The target was large ribosomal subunit protein uL23 from Candidatus Gottesmanbacteria, used with this sequence: MNFDQILLKPLITERSLREASLNNYTFLVDKHVDKKDIVEAVKRQFKVYVTGVRTVMMRGKKRMVGKKRTAVKARDYKKAIVSVKAGEKIDLFTVEGTEAKK

The starting design was a 94-residue helical minibinder: SYEEELERLYEEMKRLKREVVRKLRKKGLTNFARLFEKLFSIAISNFKDTGDTEQAREHFEFIYKQIKKKGADKYIEKKLLREIEELIEDLRNQ

Backbone model:
Amino acid sequence: MNFDQILLKPLITERSLREASLNNYTFLVDKHVDKKDIVEAVKRQFKVYVTGVRTVMMRGKKRMVGKKRTAVKARDYKKAIVSVKAGEKIDLFTVEGTEAKK
Amino acid sequence: SYEEELERLYEEMKRLKREVVRKLRKKGLTNFARLFEKLFSIAISNFKDTGDTEQAREHFEFIYKQIKKKGADKYIEKKLLREIEELIEDLRNQ
Repeated sequence: MNFDQILLKPLITERSLREASLNNYTFLVDKHVDKKDIVEAVKRQFKVYVTGVRTVMMRGKKRMVGKKRTAVKARDYKKAIVSVKAGEKIDLFTVEGTEAKK
Repeated sequence: SYEEELERLYEEMKRLKREVVRKLRKKGLTNFARLFEKLFSIAISNFKDTGDTEQAREHFEFIYKQIKKKGADKYIEKKLLREIEELIEDLRNQ
């Protein structure tokens, strides 16, 4: 598998940025990607030393729709919380900046 | 239907992205335009892939707070800000 092709989508929320200040970066990944794949993809794509990976399965909500109560389910995915070596940063999680132009 | 509502929300997210970015660019605020284009794009892409309205709500709440925190709200219309608030509420009610 080409690890540059594993889709590492950042989750940028108030909570995930607080975690990023503690060197813990949150990504959305496909549910079939395992921790080993995540480590290699993060290391190759961002050139950081990974000290740990934790994943959480996010199960899509089931809803009953229509008079026949047909089940409809949102897609499952994983959250990957990736810990990196102190002093290293992943720039995707940067939301700094002020407007200098008029 | 639920699927139609998710598609409506997705189209609304894309519209709001375009309008916020356009207003900021028109005002010459290229750094804000770049930042919010990035934040909107990430939120929209994640929602397209997952359909997770609670995660999208958190993303758009963060975007809304950043618009206010950085003072970008002074350069976009109050109507547009209200539309973002309405999106957040629609996402919460799913």

The site consisted mostly of target loops. Binder helices 2 and 3 lay against the target segment from Lys9 to Leu17 and the loop from Leu92 to Glu99. The end of helix 2 met target Leu28, Arg75 and Tyr77, while helix 1 reached target Arg63 and Val72. All structures and binding outcomes described here were computed, and none was measured experimentally. Each trial made substitutions in the parent, the best binder design up to that point.

In trial 1, Leu35Phe with Lys70Gln was a predicted loss for binding. Binder Phe35 spread from target Val95 onto Phe93 and Thr94, whereas Gln70 merely rested against Val95, giving up the lysine's hydrogen bonds to the backbone of target Val95 and Gly97. Binder Lys38 also lost its bond to target Thr94, suggesting that the added packing did not repay the lost polar contacts.

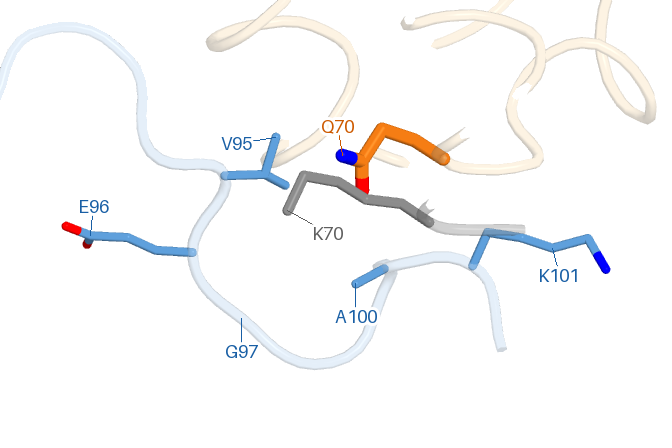
Lys70Gln near target Val95, Glu96 and Gly97, with the old side chain gray, the new one orange and target residues blue. Here and below, any dashes link polar atoms that lie close in one sampled model; the text goes by what most predictions agree on, which may be fewer bonds.

In the Ile42Ala variant of trial 2, modeled recognition of the target was poorer. Binder Ile42, on helix 2, had nestled against target Pro10 and Ile12, which alanine scarcely reached. This nonpolar patch probably needed more than a methyl group to cover it.

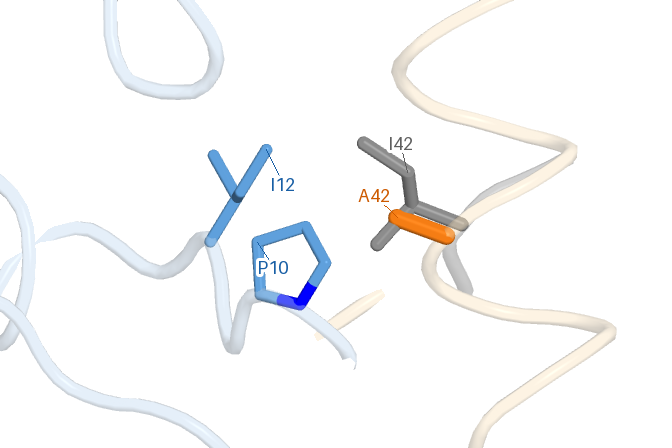
Ile42Ala beside target Pro10 and Ile12.

For Leu29Asn, trial 3 computed essentially unaltered binding. This binder loop position exchanged packing against target Glu99 for a hydrogen bond to the backbone of Ala100. The two interactions may have been of similar value, and the parent was retained.

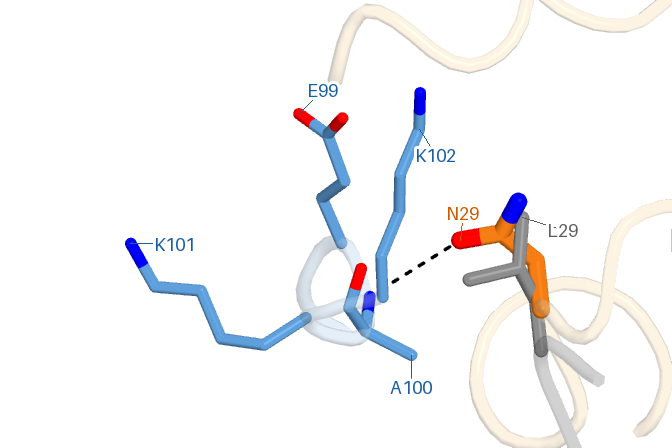
Leu29Asn with target Glu99 through Lys102.

Once Lys38Val was introduced in trial 4, the design became a weaker binder in the prediction. From helix 2, the lysine had donated hydrogen bonds to the backbone of target Leu92 and Thr94. Valine, which is short and has no side-chain donor, made no lasting contact with the target.

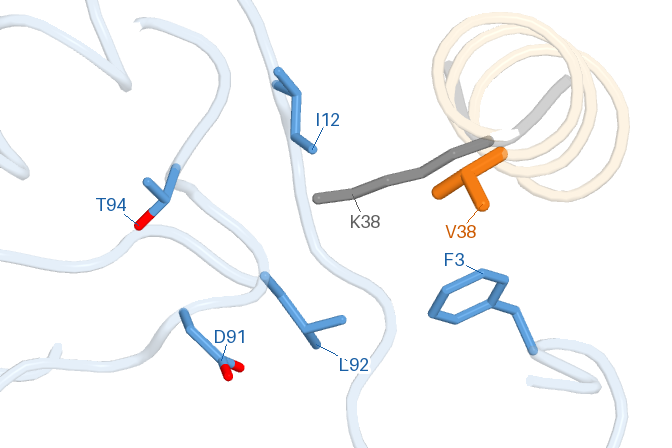
Lys38Val near target Asp91, Leu92 and Thr94.

As modeled in trial 5, Leu29Ala with Lys38Arg was a gain for binding. Binder Ala29 still touched target Glu99, and Arg38 kept the hydrogen bonds to the backbone of target Leu92 and Thr94. The guanidinium group may have suited those carbonyls better, but the unchanged contacts did not explain the gain or assign it to either substitution. Both were carried forward.

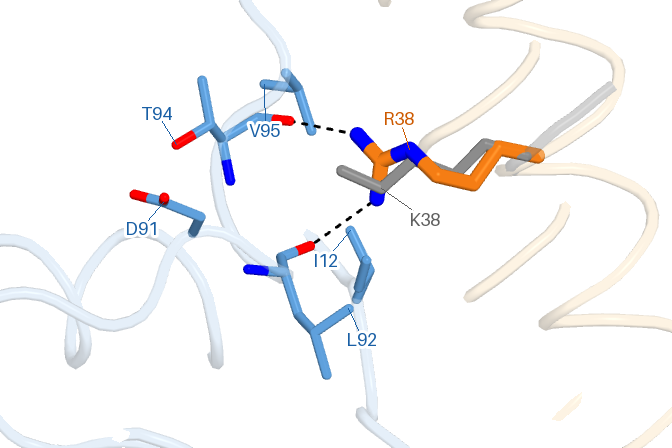
Lys38Arg near target Leu92, Thr94 and Val95.

In the Leu35Phe variant of trial 6, predicted recognition was poorer than in the new parent. The ring on helix 2 retained the leucine's contact with target Val95 and added Glu96, while binder Tyr2 lost its hydrogen bond to target Arg63. As in trial 1, broader contact brought no benefit, perhaps because the rigid ring fitted this loop less comfortably than leucine.

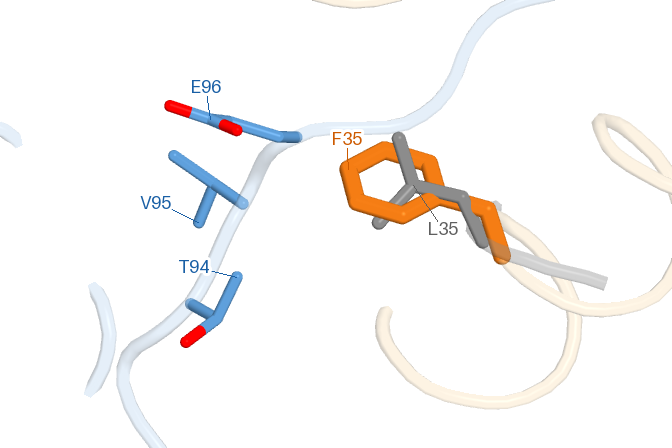
Leu35Phe beside target Thr94, Val95 and Glu96.

For Tyr2Arg with Phe62Leu, trial 7 computed much weaker binding. Binder Tyr2, on helix 1, had hydrogen-bonded to target Arg63 and lain against Arg63 and Val72; arginine held neither, possibly because like charges repelled. On helix 3, Leu62 kept target Ile12, Thr13 and Leu17 but lost Glu14 and Val95. The binder also moved on the target and lost contacts with its Thr98 and Glu99.

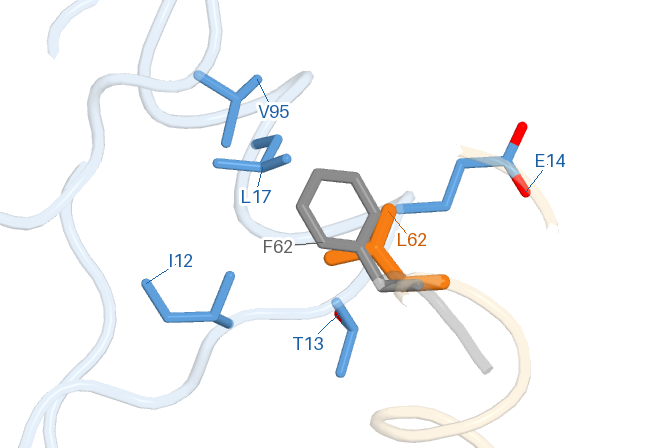
Phe62Leu among target Ile12, Thr13, Glu14, Leu17 and Val95.

With Ser45Asp introduced in trial 8, the design was predicted to bind about as tightly as before. On helix 2, a hydrogen bond to target Lys9 became a salt bridge. The cost of removing water from the carboxylate may have offset the added attraction, and serine was kept.

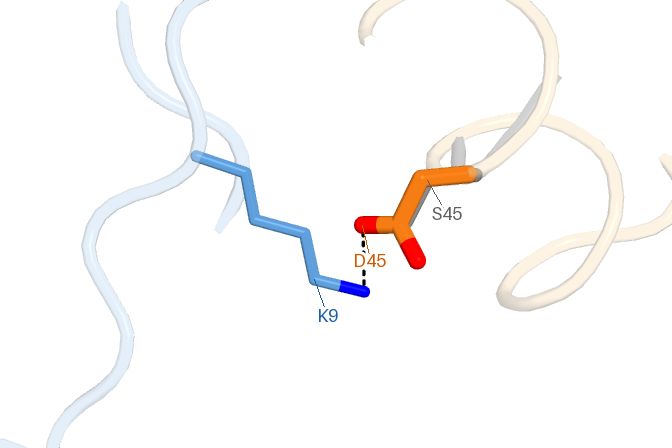
Ser45Asp beside target Lys9.

In trial 9, Tyr2Lys with Arg38Ile was a computed loss for binding. Binder Lys2 touched target Lys62 in place of Arg63 and Val72, and Ile38 could not replace the hydrogen bonds to target Leu92 and Thr94. New contacts along helix 1 did not make up the difference. The result echoed Lys38Val, although either substitution could have contributed.

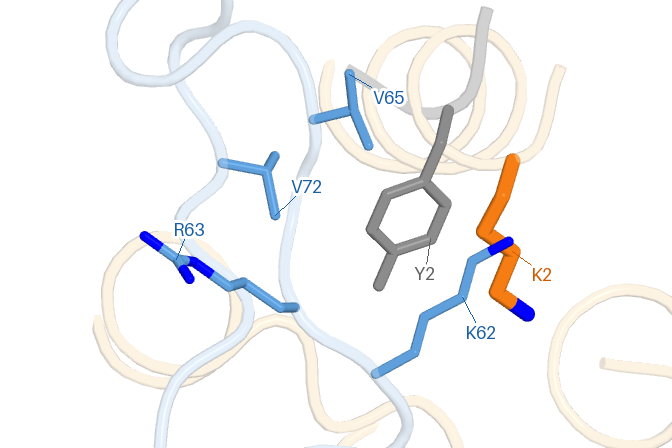
Tyr2Lys near target Lys62, Arg63, Val65 and Val72.

In the variant combining Ser45Gly and Phe62Tyr, in trial 10, predicted recognition was far poorer. Glycine gave up the hydrogen bond to target Lys9 and may have loosened helix 2. Binder Tyr62 kept most of the phenylalanine's contacts but lost target Val95, and its hydroxyl may have been ill suited to a largely nonpolar patch. These effects could not be separated.

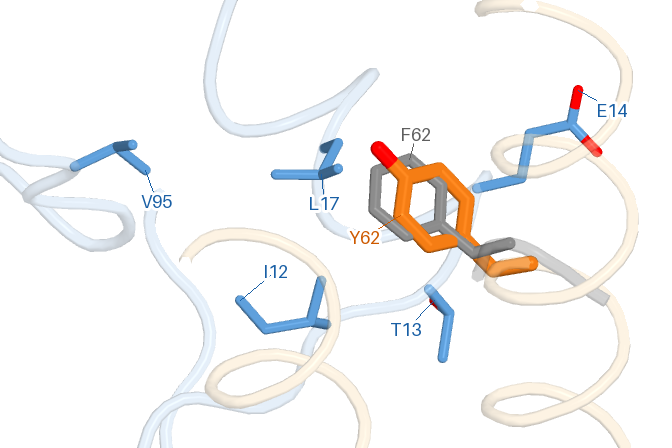
Phe62Tyr among target Ile12, Thr13, Glu14, Leu17 and Val95.

For Asp49Ser with Phe62Asp, trial 11 computed much weaker binding. No reliable bound arrangement emerged, so new contacts could not be assigned. In the parent, Asp49 formed a salt bridge with target Lys9, and Phe62 covered a patch including target Ile12, Leu17 and Val95. A carboxylate on that patch, close to target Glu14, was a plausible cause.

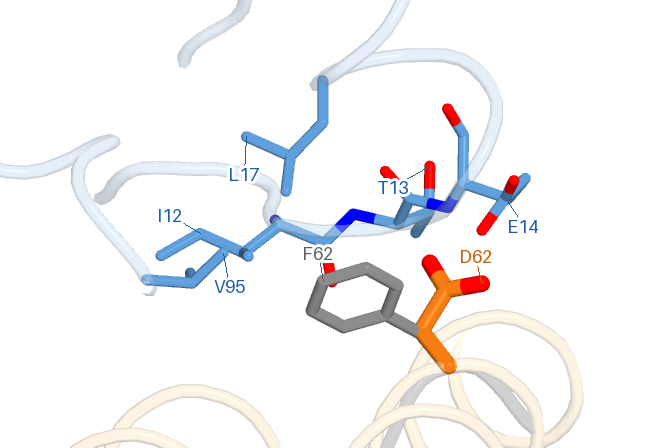
Phe62Asp, overlaid on the parent's pose, near target Ile12, Glu14, Leu17 and Val95.

Once Thr50Gln and Lys70Ser were introduced in trial 12, the design became a far weaker binder in the model. Binder Gln50 stayed against target Tyr77 but lost the threonine's contact with target Leu28. Ser70, on helix 3, appeared too short to bond to the backbone of target Val95 as lysine had. Either loss could have mattered.

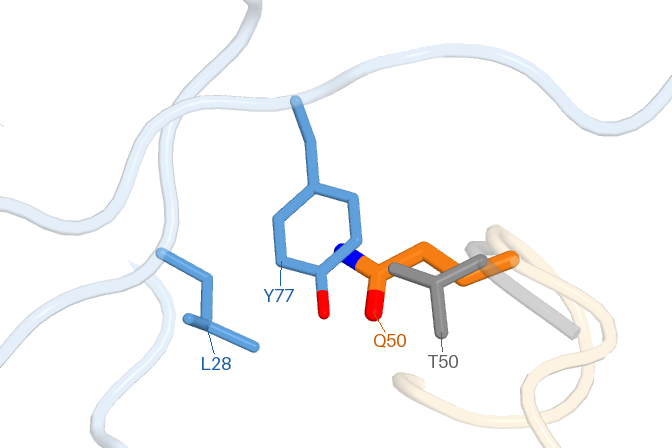
Thr50Gln beside target Leu28 and Tyr77.

In trial 13, Phe62Leu with Lys65His was a predicted gain for binding. Binder Leu62 kept target Ile12, Thr13, Glu14 and Leu17, releasing only Val95. One helical turn away, His65 settled against target Glu14, whereas the parent's lysine had no persistent partner. Both substitutions were carried forward, though neither could be credited alone. Since leucine was acceptable here, the large loss in trial 7 more likely reflected Tyr2Arg or that particular pairing.

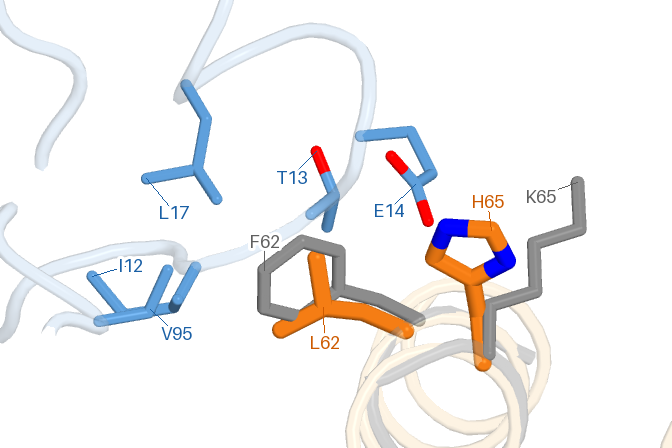
Phe62Leu and Lys65His with target Ile12, Thr13, Glu14, Leu17 and Val95.

In the variant carrying Phe32Ile and Lys70Met, in trial 14, modeled recognition was much poorer. Binder Phe32, on helix 2, had lain against target Thr98 and Glu99, and Lys70 had bonded to the backbone of target Val95. Neither replacement stayed in contact, and the binder changed position. Removing an aromatic surface and a hydrogen-bond donor together probably left this target loop poorly supported.

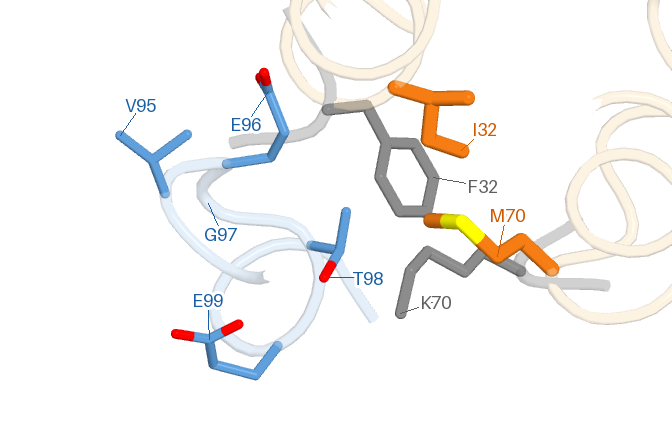
Phe32Ile and Lys70Met with target Val95 through Glu99.

For Ser45Lys with Leu62Asn, the computation in trial 15 gave far weaker binding. The binder could not be placed with confidence, so any explanation rested on the parent's contacts. Lysine would have faced the like charge of target Lys9, the serine's former partner, and asparagine would have set a polar amide against target Ile12 and Leu17.

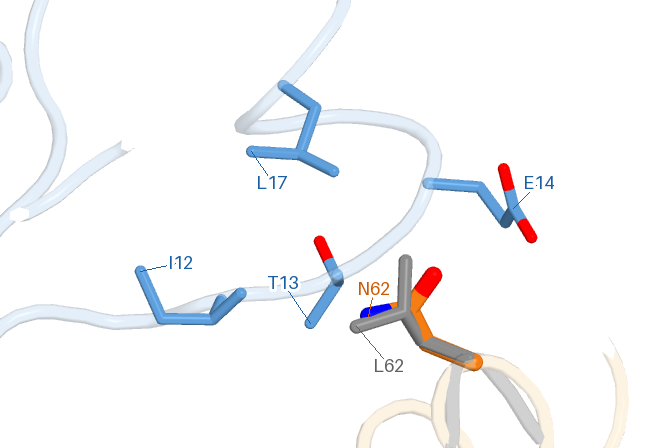
Leu62Asn, overlaid on the parent's pose, near target Ile12, Thr13, Glu14 and Leu17.

With Asp49Ser introduced alone in trial 16, predicted binding was neither appreciably tighter nor weaker. The salt bridge to target Lys9 became a hydrogen bond, and a backbone-mediated hydrogen bond with target Arg75 appeared. The parent was retained. A charge thus seemed dispensable here, which pointed to Phe62Asp as the main liability in trial 11, although that trial had a different parent.

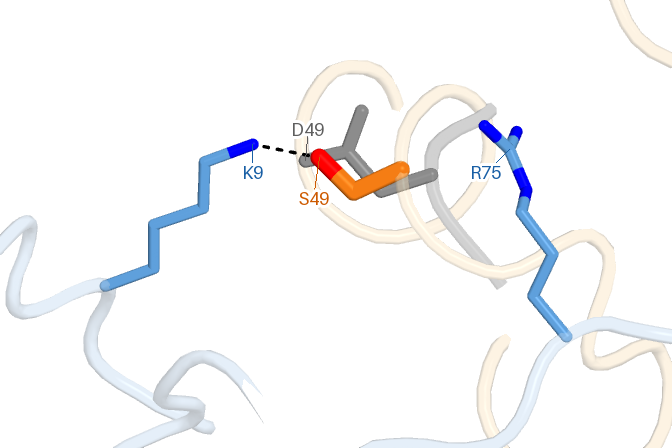
Asp49Ser with target Lys9 and Arg75.

As modeled in trial 17, Gln66Met was a large loss for binding. Binder Gln66, on helix 3, had leaned against target Val95, whereas methionine found no stable contact. The binder shifted, bringing its Leu35 and Leu39 onto target Phe93 and losing contacts with target Thr98 and Glu99. The amide may have helped position this loop, but its modest direct contact did not explain the size of the effect.

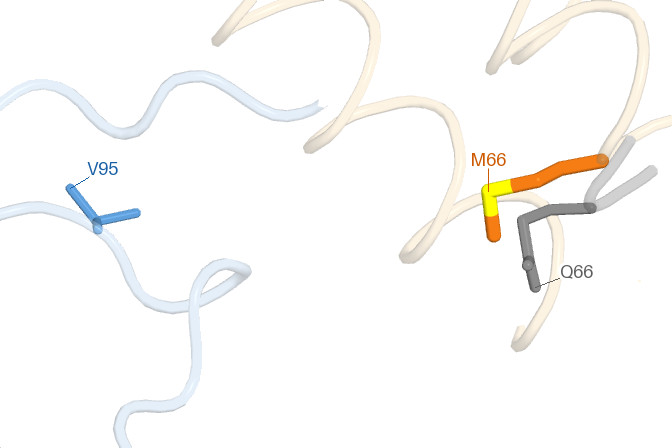
Gln66Met near target Val95.

In the His59Ser variant of trial 18, predicted recognition was better. On helix 3, histidine had pressed against target Leu11 and Ile12 and hydrogen-bonded to the Ile12 backbone; serine kept that bond without the packing. Hydrogen bonds also appeared between binder His65 and target Glu14 and between binder Gln94 and target Lys61. Although some neighboring packing was lost, the smaller donor may have let the helix sit more favorably. The substitution was kept.

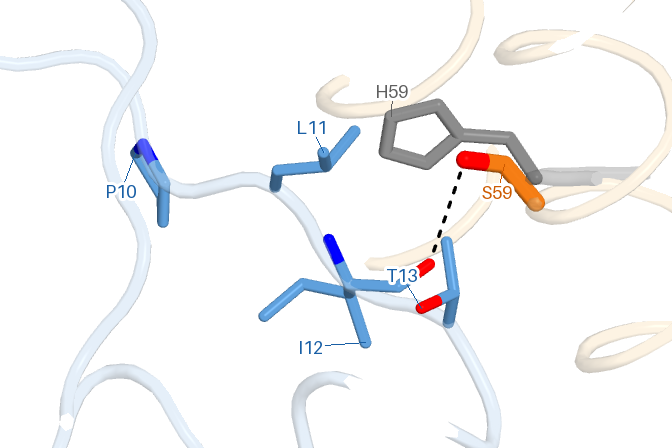
His59Ser beside target Pro10, Leu11, Ile12 and Thr13.

The best design overall carried Leu29Ala, Lys38Arg, His59Ser, Phe62Leu and Lys65His. It was predicted to bind far better than the starting design, and its interface was modeled with confidence. Its sequence was: SYEEELERLYEEMKRLKREVVRKLRKKGATNFARLFERLFSIAISNFKDTGDTEQARESFELIYHQIKKKGADKYIEKKLLREIEELIEDLRNQ

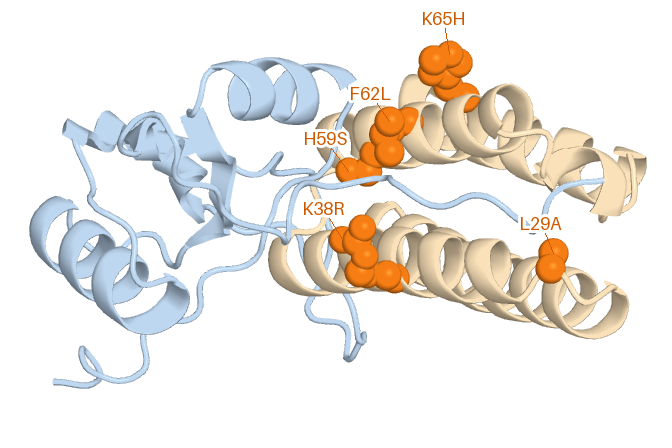
The final complex, with the target pale blue, the binder pale orange and side chains that differ from the start as orange spheres.

Taken together, the predictions favored a binder that covered the nonpolar patches of uL23 and donated hydrogen bonds to its loop backbone. Around target Pro10, Ile12 and Leu17, this meant binder Ile42 and a hydrophobic residue at position 62, either phenylalanine or, alongside His65, leucine. Serine was preferred to histidine at binder position 59 for bonding to the target Ile12 backbone. The target loop from Leu92 to Glu99 was best served by a long, positively charged donor at binder position 38, together with Leu35 and Gln66. Binder Tyr2, Phe32, Thr50 and Lys70 also appeared worth keeping, although they were changed only in paired substitutions. Binder position 29 was more tolerant, and positions 45 and 49 each accepted serine or aspartate opposite target Lys9.

The predictions disfavored trimming binder Ile42 to alanine, placing branched nonpolar residues at position 38, enlarging Leu35 to phenylalanine and replacing Gln66 with methionine. On the less direct evidence of paired substitutions, they also argued against polar or charged groups at binder position 62, positive charges at position 2, and glycine or lysine at position 45.